Biochemist: The target is a ChaB family protein from Cyanobacteriota: MPYQNLDELPQDVKEKMPQGAQQAFVAAFNAAESDGMSKDAATQVAWNSVKQEYNQDKDGTWYHREDRKSESSPLGNVGSSGT

The starting minibinder is: VEIHRAREPRQIGPNRSYYFYARVRGRRIFFNVNIYPGEGGESRALVLAYPADRRGRPLSPFPFASFRFDAEADPDREEEQARRIARRAARRLQ

A model of the two together, with the target as the first chain:
């Protein structure tokens, strides 16, 4: 599984992303490049894939949305299956 | 195949992502549908498919399939178009 297409990301950006976010980025980037997208366009797809499951802190640090969901009653409240 | 909205759409640059989930032959699948301008400026779509949990969240950062489709520029109905594209991807997985 190719994880290495993103070595061009700044090191300080990569340091702020947990491994799961980096994996999501790389996987989406690779798929987009296979479709013939430019690097800039594939990067946009990759960031959208990260943002589906991760949020950014005030410091710019990425975290998984469920890891910092301290409030909320998630038990079947919102349309979990999307009826 | 019924297609359900999973996340709010997002846009980075000219790329717009729509998120759905569906059950395909008993499998829960999360779809990330990307609508973007191709090299000639015409709308194209890339669908990334992931295994999903009961809440419609992807279980893996790695898609197990991807699909390419043509798309049309229809800003008033873009989410509905993305839903149709997700349905086409789901049919390819049956």
């Amino acid at each position: 599984m190719p994880y290495q297409n993103l070595d061009e990301l700044p090191q300080d950006v990569k340091e702020k992303m947990p491994q799961g976010a980096q994996q999501a980025f790389v996987a989406a980037f690779n798929a987009a490049e296979s479709d013939g997208m430019s690097k800039d366009a594939a990067t946009q797809v990759a960031w959208n894939s990260v943002k589906q499951e991760y949020n950014q802190d005030k410091d710019g640090t990425w975290y998984h949305r469920e890891d910092r969901k301290s409030e909320s009653s998630p038990l079947g409240n919102v349309g979990s299956s999307g009826t | 195949v019924e297609i359900h909205r999973a996340r709010e759409p997002r846009q980075i640059g000219p790329n717009r992502s729509y998120y759905f989930y569906a059950r395909v032959r008993g499998r829960r699948i999360f779809f990330n549908v990307n609508i973007y301008p191709g090299e000639g400026g015409e709308s194209r779509a890339l669908v990334l498919a992931y295994p999903a949990d009961r809440r419609g969240r992807p279980l893996s950062p790695f898609p197990f399939a991807s699909f390419r489709f043509d798309a049309e520029a229809d800003p008033d109905r873009e989410e509905e178009q993305a839903r149709r594209i997700a349905r086409r991807a789901a049919r390819r997985l049956q």

Structural biologist: Every structure and outcome here is computed, with nothing measured in a lab.

Biochemist: The first step is Asn34→Ile, in the binder's third strand. What happens?

Structural biologist: Asn34 rests against the target's Val45. With isoleucine, predicted binding is weaker, and no reliable pose emerges. A hydrophobic side chain would seem to suit valine, so that contact doesn't explain the loss.

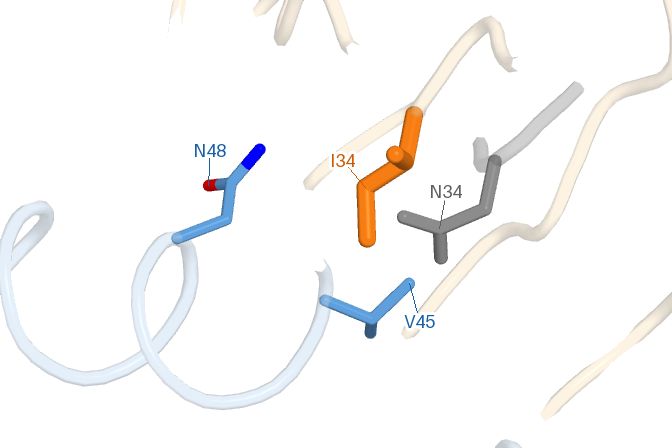
Asn34→Ile, with the old side chain gray, the new one orange, and target residues Val45 and Asn48 blue. These views use one predicted model apiece and draw its polar contacts as dashes; a bond that most other predictions lack is treated as absent in the text.

Biochemist: What about Pro61→Phe, in a loop touching the target's Gln23 and Ala24?

Structural biologist: The variant is predicted to bind more weakly, and its placement is uncertain. The loop may need proline's rigidity, or lack room for an aromatic ring.

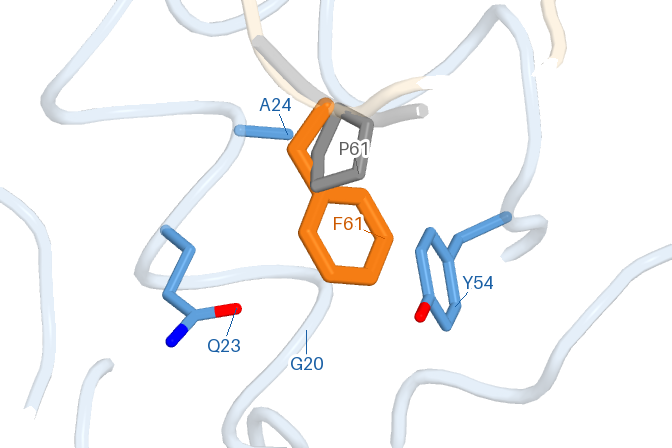
Pro61→Phe beside target residues Gly20, Gln23, Ala24 and Tyr54.

Biochemist: And Asn32→Asp, in the third strand?

Structural biologist: Asn32 hydrogen-bonds to the target's Ser49 and Gln52. Aspartate is predicted to weaken binding greatly, leaving no trustworthy pose. The shape is similar, so the likely trouble is gaining a charge while losing a hydrogen-bond donor.

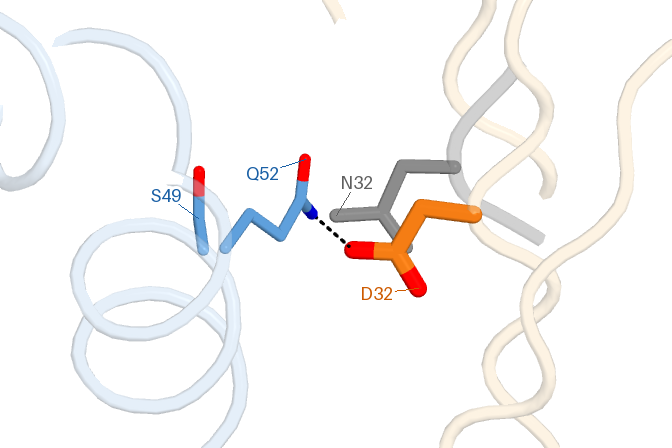
Asn32→Asp with target residues Ser49 and Gln52.

Biochemist: How does Tyr19→Asp fare?

Structural biologist: From the second strand, Tyr19 hydrogen-bonds to the target's backbone at Asn48 and leans on its Gln52. Predicted binding is far weaker, with no dependable arrangement. Aspartate is probably too short to replace either contact.

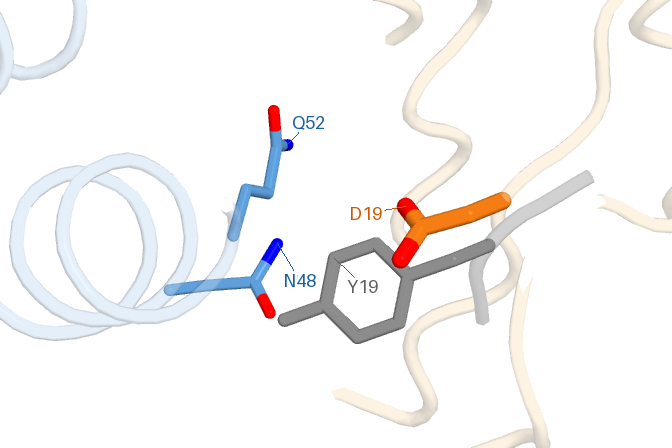
Tyr19→Asp with target residues Asn48 and Gln52.

Biochemist: What does Pro58→Tyr do, where a binder loop meets the target's Glu53?

Structural biologist: It is predicted to weaken binding sharply, and the complex is too uncertain to show new contacts. Tyrosine may crowd the site or loosen a bend that proline holds.

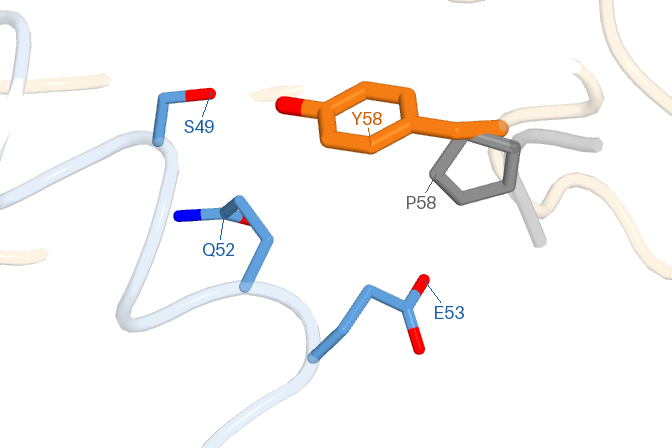
Pro58→Tyr near target residues Ser49, Gln52 and Glu53.

Biochemist: Next is Leu48→Lys/Tyr50→Ser/Arg57→His. What do those residues touch?

Structural biologist: In the fourth strand, Leu48 sits on the target's Ala28 and Tyr50 grazes its Ser49. Loop residue Arg57 forms a salt bridge with the target's Glu66. The variant is predicted to bind much more weakly, without a credible pose. A buried lysine, a missing ring or a broken bridge could each contribute.

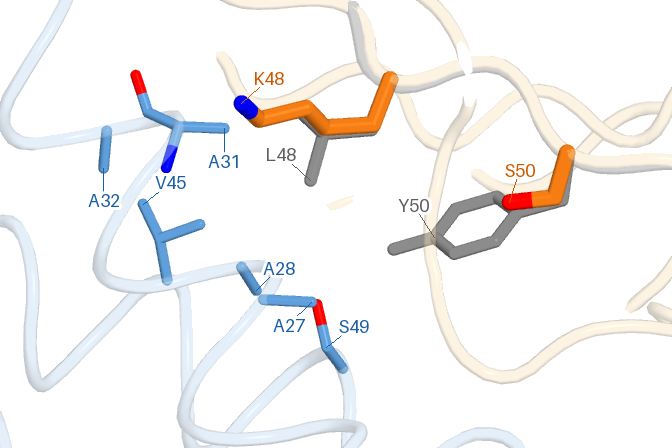
Leu48→Lys/Tyr50→Ser laid onto the parent's pose, with target residues including Ala28, Val45 and Ser49.

Biochemist: And Ser17→Asp, in the second strand?

Structural biologist: Ser17 nestles against the target's Asn48 and hydrogen-bonds to it. Predicted binding is much weaker, and the binder cannot be placed reliably. A larger, charged group probably fits poorly so close to the target helix.

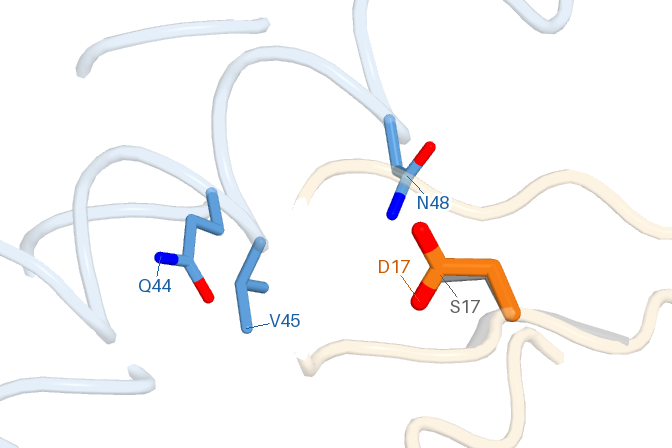
Ser17→Asp laid onto the parent's pose, with target residues Gln44, Val45 and Asn48.

Biochemist: What about Ile12→Val, in the first strand?

Structural biologist: Ile12 lies among the target's Gln44, Trp47, Asn48 and Lys51. With valine, predicted binding is stronger, and this variant replaces the start as the parent sequence. Valine keeps those neighbours, while the binder's Arg10 and Asn15 gain hydrogen bonds to the target's Asn55 and Asn48, respectively. Trimming one carbon may let the strands settle more snugly.

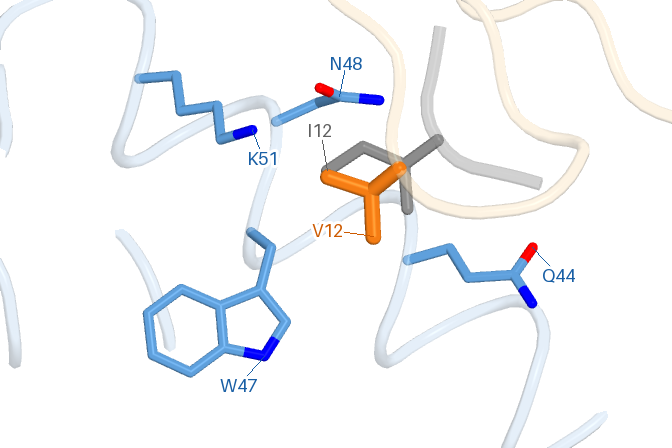
Ile12→Val among target residues Gln44, Trp47, Asn48 and Lys51.

Biochemist: With Val12 in place, what comes of Asn32→Asp/Pro51→Leu/Arg55→Asn?

Structural biologist: Asn32 bonds to the target's Ser49 and Gln52, Pro51 in the fourth strand has no lasting contact, and loop residue Arg55 sits near the target's similarly charged Lys69. Predicted binding is weaker. Asp32 only brushes its partners, Leu51 and Asn55 make no consistent contact, and the binder's Arg10, Asn15 and Tyr19 lose hydrogen bonds. Aspartate is the main suspect, given its earlier effect alone.

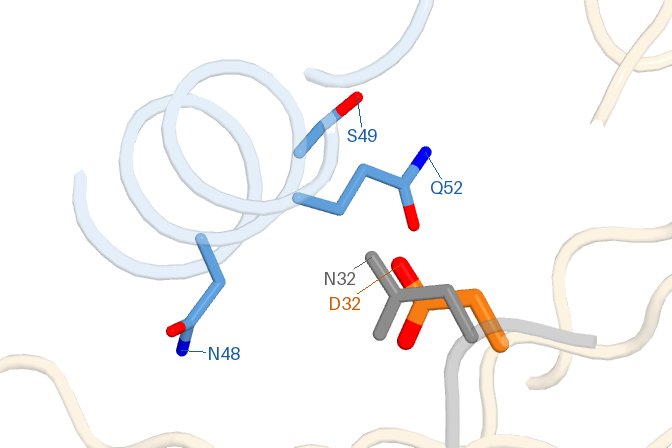
Asn32→Asp with target residues Asn48, Ser49 and Gln52.

Biochemist: And Asn32→Leu by itself, facing that same pair on the target?

Structural biologist: It is predicted to bind far more weakly, with no convincing pose. Leucine is roughly asparagine's size, but its side chain cannot hydrogen-bond. Together with aspartate, it suggests that this site prefers a neutral, polar amide.

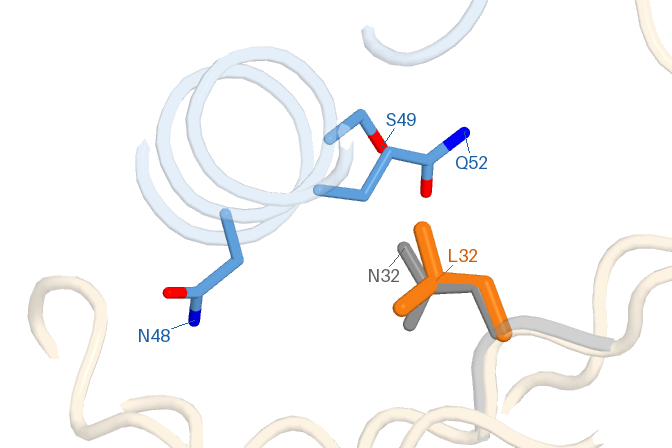
Asn32→Leu laid onto the parent's pose, with target residues Asn48, Ser49 and Gln52.

Biochemist: How does Pro58→Tyr, beside the target's Glu53, behave in this parent sequence?

Structural biologist: Predicted binding is again far weaker and the pose unresolved. Val12 doesn't offset what looks like a local need for a compact, rigid residue.

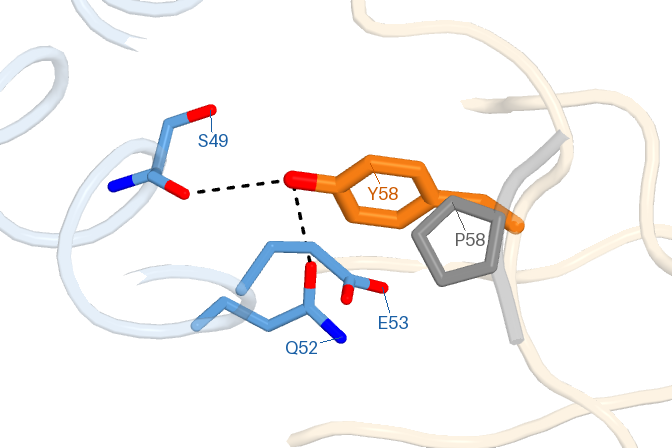
Pro58→Tyr beside target residues Ser49, Gln52 and Glu53.

Biochemist: What about Gln11→Glu, in the first strand?

Structural biologist: Gln11 only skims the target's Asn48 and Lys51. Predicted binding is essentially unchanged, so glutamine stays. Glutamate touches them just as lightly, probably too little for its charge to matter.

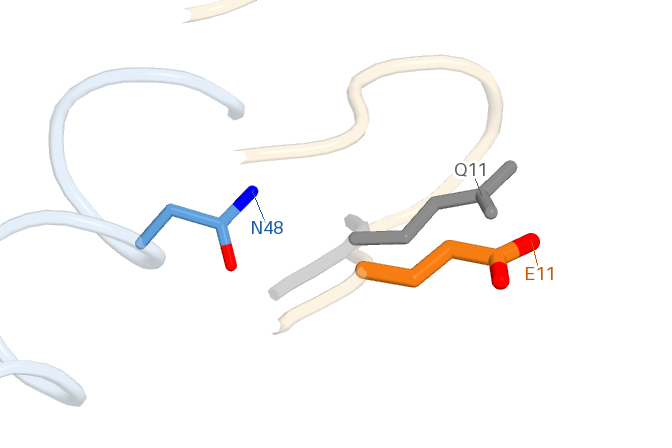
Gln11→Glu near target residue Asn48.

Biochemist: And Ser17→Ala, at the serine that hydrogen-bonds to the target's Asn48?

Structural biologist: This variant is predicted to bind more tightly and becomes the parent sequence. Alanine gives up the hydrogen bond but still presses on Asn48, while the binder's Asn15 loses contact with the target's Val45. Considering aspartate too, being small and uncharged seems to matter more here than the bond.

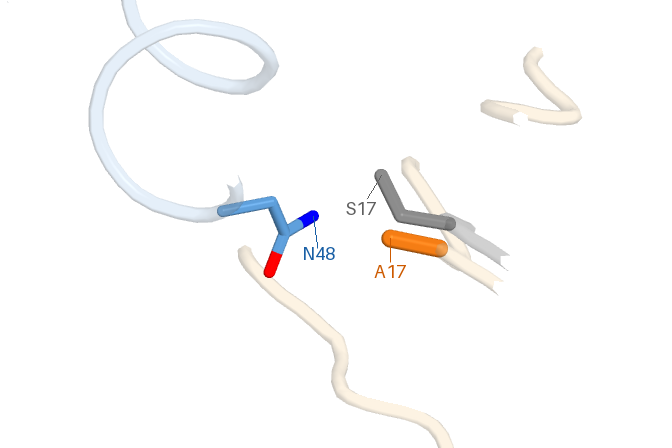
Ser17→Ala against target residue Asn48.

Biochemist: What happens with Arg10→Ser/Arg44→Lys/Leu46→Phe?

Structural biologist: In the first strand, Arg10 touches the target's Lys51, bonds to its Asn55 and lies near its positive Arg65. In the fourth, Arg44 has no regular partner, and Leu46 covers the target's Ala32, Asp35, Met37 and Val45. The combination is predicted to strengthen binding, so all three substitutions carry forward.

Phe46 keeps leucine's contacts and also reaches the target's Ala31. Ser10 retains only the Lys51 contact, and Lys44 stays uninvolved. The binder's Arg68 gains a salt bridge with the target's Asp35, while Arg7 on the binder trades its bridge to the target's Glu53 for contact with Gln52 beside it. Fuller hydrophobic packing and less charge repulsion are both plausible, but this step cannot separate them.

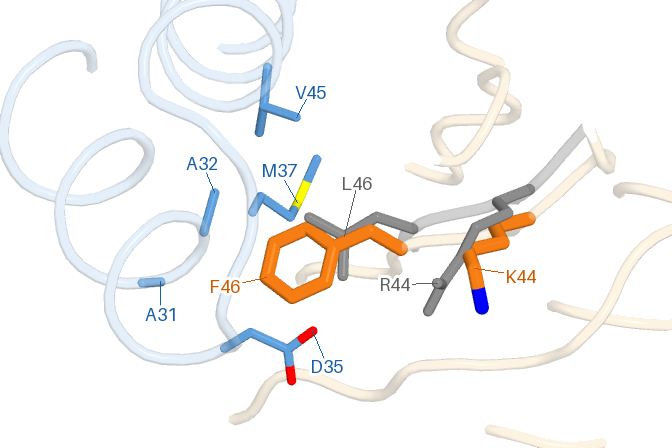
Leu46→Phe/Arg44→Lys with target residues Ala31, Ala32, Asp35, Met37 and Val45.

Biochemist: And Ser10→Lys/Glu39→Phe/Phe62→Leu?

Structural biologist: Ser10 touches the target's Lys51. In the binder's loops, Glu39 has no stable contact and Phe62 lies on the target's Gln23 and Ala27. Predicted binding is far weaker, and the binder shifts. Phe39 meets the target's Gln19 and makes a backbone hydrogen bond to its Gln23, but Lys10 and Leu62 are disengaged, and the binder's Arg7, Gln11 and Val12 each lose a contact. The new ring may favor a poorer arrangement, though no single substitution can be blamed.

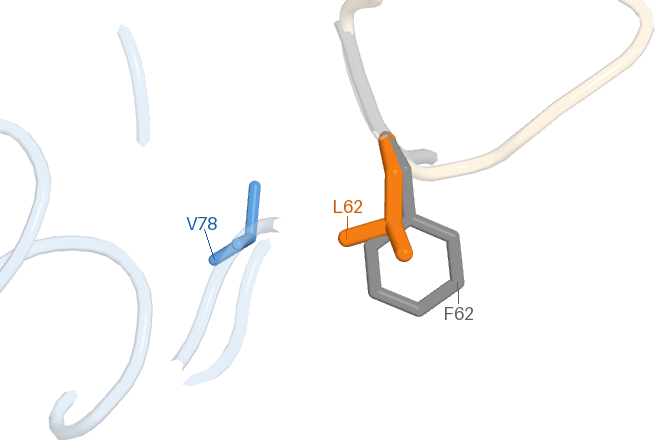
Phe62→Leu with target residue Val78, the old binder laid onto the new pose.

Biochemist: How about Glu39→Leu/Arg55→Asn/Arg68→His?

Structural biologist: Glu39 lacks a steady partner, and Arg55 is near the target's Lys69. From the fifth strand, Arg68 holds the target's Asp35 by a salt bridge and a hydrogen bond to its backbone. The variant is predicted to bind much more weakly, with no reliable placement. Histidine, shorter and mostly neutral, probably cannot keep that hold, but the loop changes may matter too.

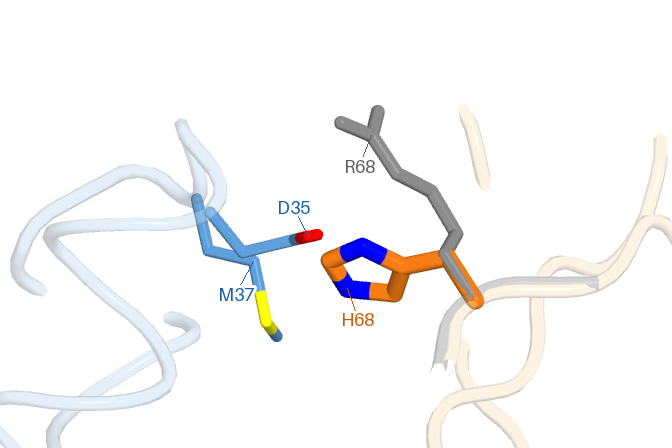
Arg68→His laid onto the parent's pose, with target residues Asp35 and Met37.

Biochemist: What follows from Tyr19→His/Asn32→Arg/Arg54→Asp?

Structural biologist: Tyr19 and Asn32 supply hydrogen bonds along the target's Asn48, Ser49 and Gln52, while loop residue Arg54 makes no persistent contact. The set is predicted to weaken binding severely, leaving the pose in doubt. Histidine may fall short and arginine may crowd the helix, but their shares are unknown.

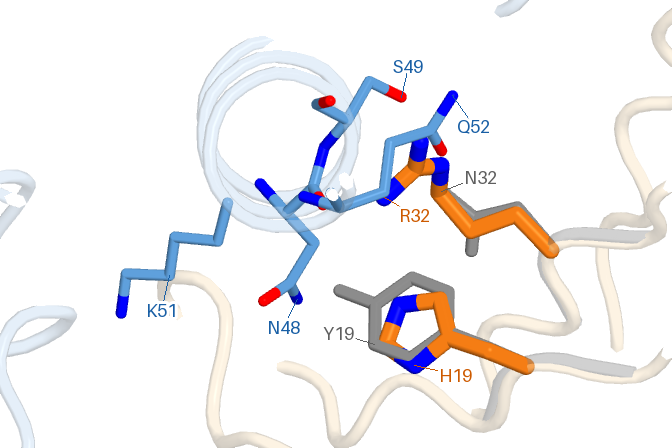
Asn32→Arg/Tyr19→His laid onto the parent's pose, with target residues Asn48, Ser49, Lys51 and Gln52.

Biochemist: And Glu39→Pro alone, at that loop position without a steady partner?

Structural biologist: Predicted binding is far weaker. The binder adopts a different pose, with Pro39 against the target's Gly36. No lost glutamate contact explains this, so perhaps the loop's shape or charge matters, which would also fit the leucine and phenylalanine variants.

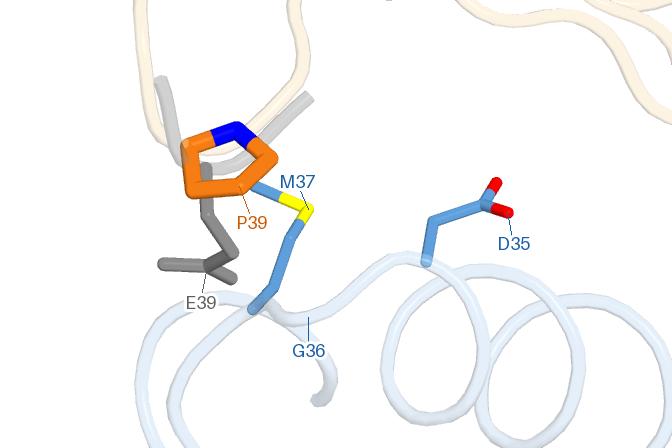
Glu39→Pro with target residues Asp35, Gly36 and Met37, the old binder laid onto the new pose.

Biochemist: What about Phe30→Ile/Phe46→Leu/Arg68→Lys?

Structural biologist: Phe30, in the third strand, rests on the target's Gln52, Phe46 covers the patch around its Ala32, and Arg68 holds its Asp35. The variant is predicted to bind more weakly. Ile30 hardly reaches Gln52, Leu46 loses the target's Ala31 and Met37, and Lys68 keeps the salt bridge but not the backbone bond. The binder's Ser10 and Gln11 gain hydrogen bonds to the target's Asn48, and Asn15 regains its contact with the target's Val45. Those gains apparently cannot offset three smaller side chains, whose effects aren't separated.

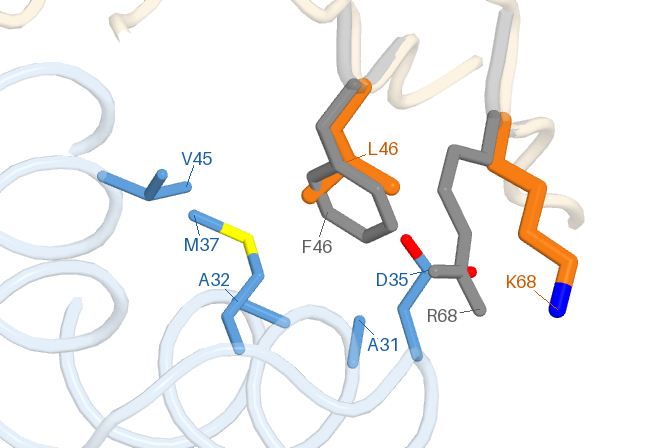
Phe46→Leu/Arg68→Lys with target residues Ala31, Ala32, Asp35, Met37 and Val45.

Biochemist: Which design comes out best overall?

Structural biologist: The one carrying Arg10→Ser/Ile12→Val/Ser17→Ala/Arg44→Lys/Leu46→Phe, which has a confidently modelled interface and is predicted to bind far more tightly than the start: VEIHRAREPSQVGPNRAYYFYARVRGRRIFFNVNIYPGEGGESKAFVLAYPADRRGRPLSPFPFASFRFDAEADPDREEEQARRIARRAARRLQ

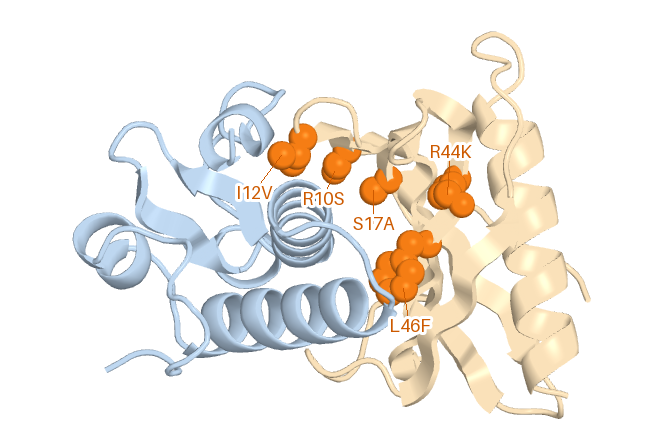
The final complex, with the target pale blue, the binder pale orange, and side chains that differ from the start as orange spheres.

Biochemist: So what does this target want from a binder?

Structural biologist: The predictions favor strands lying close along the target helix from Gln44 to Gln52. On the binder, that means compact, uncharged Val12 and Ala17, hydrogen bonds from Tyr19 and the neutral amide of Asn32, and asparagine over isoleucine at 34. Less certainly, since they change only in combinations, they favor aromatic Phe30 and Phe46, hydrophobic Leu48 and Phe62, and arginines at 57 and 68 facing the target's Glu66 and Asp35.

They argue against aspartate at binder positions 17, 19 and 32, leucine at 32, and aromatic rings in place of Pro58 or Pro61. They also favor keeping the binder's Glu39, even though it has no steady contact with the target.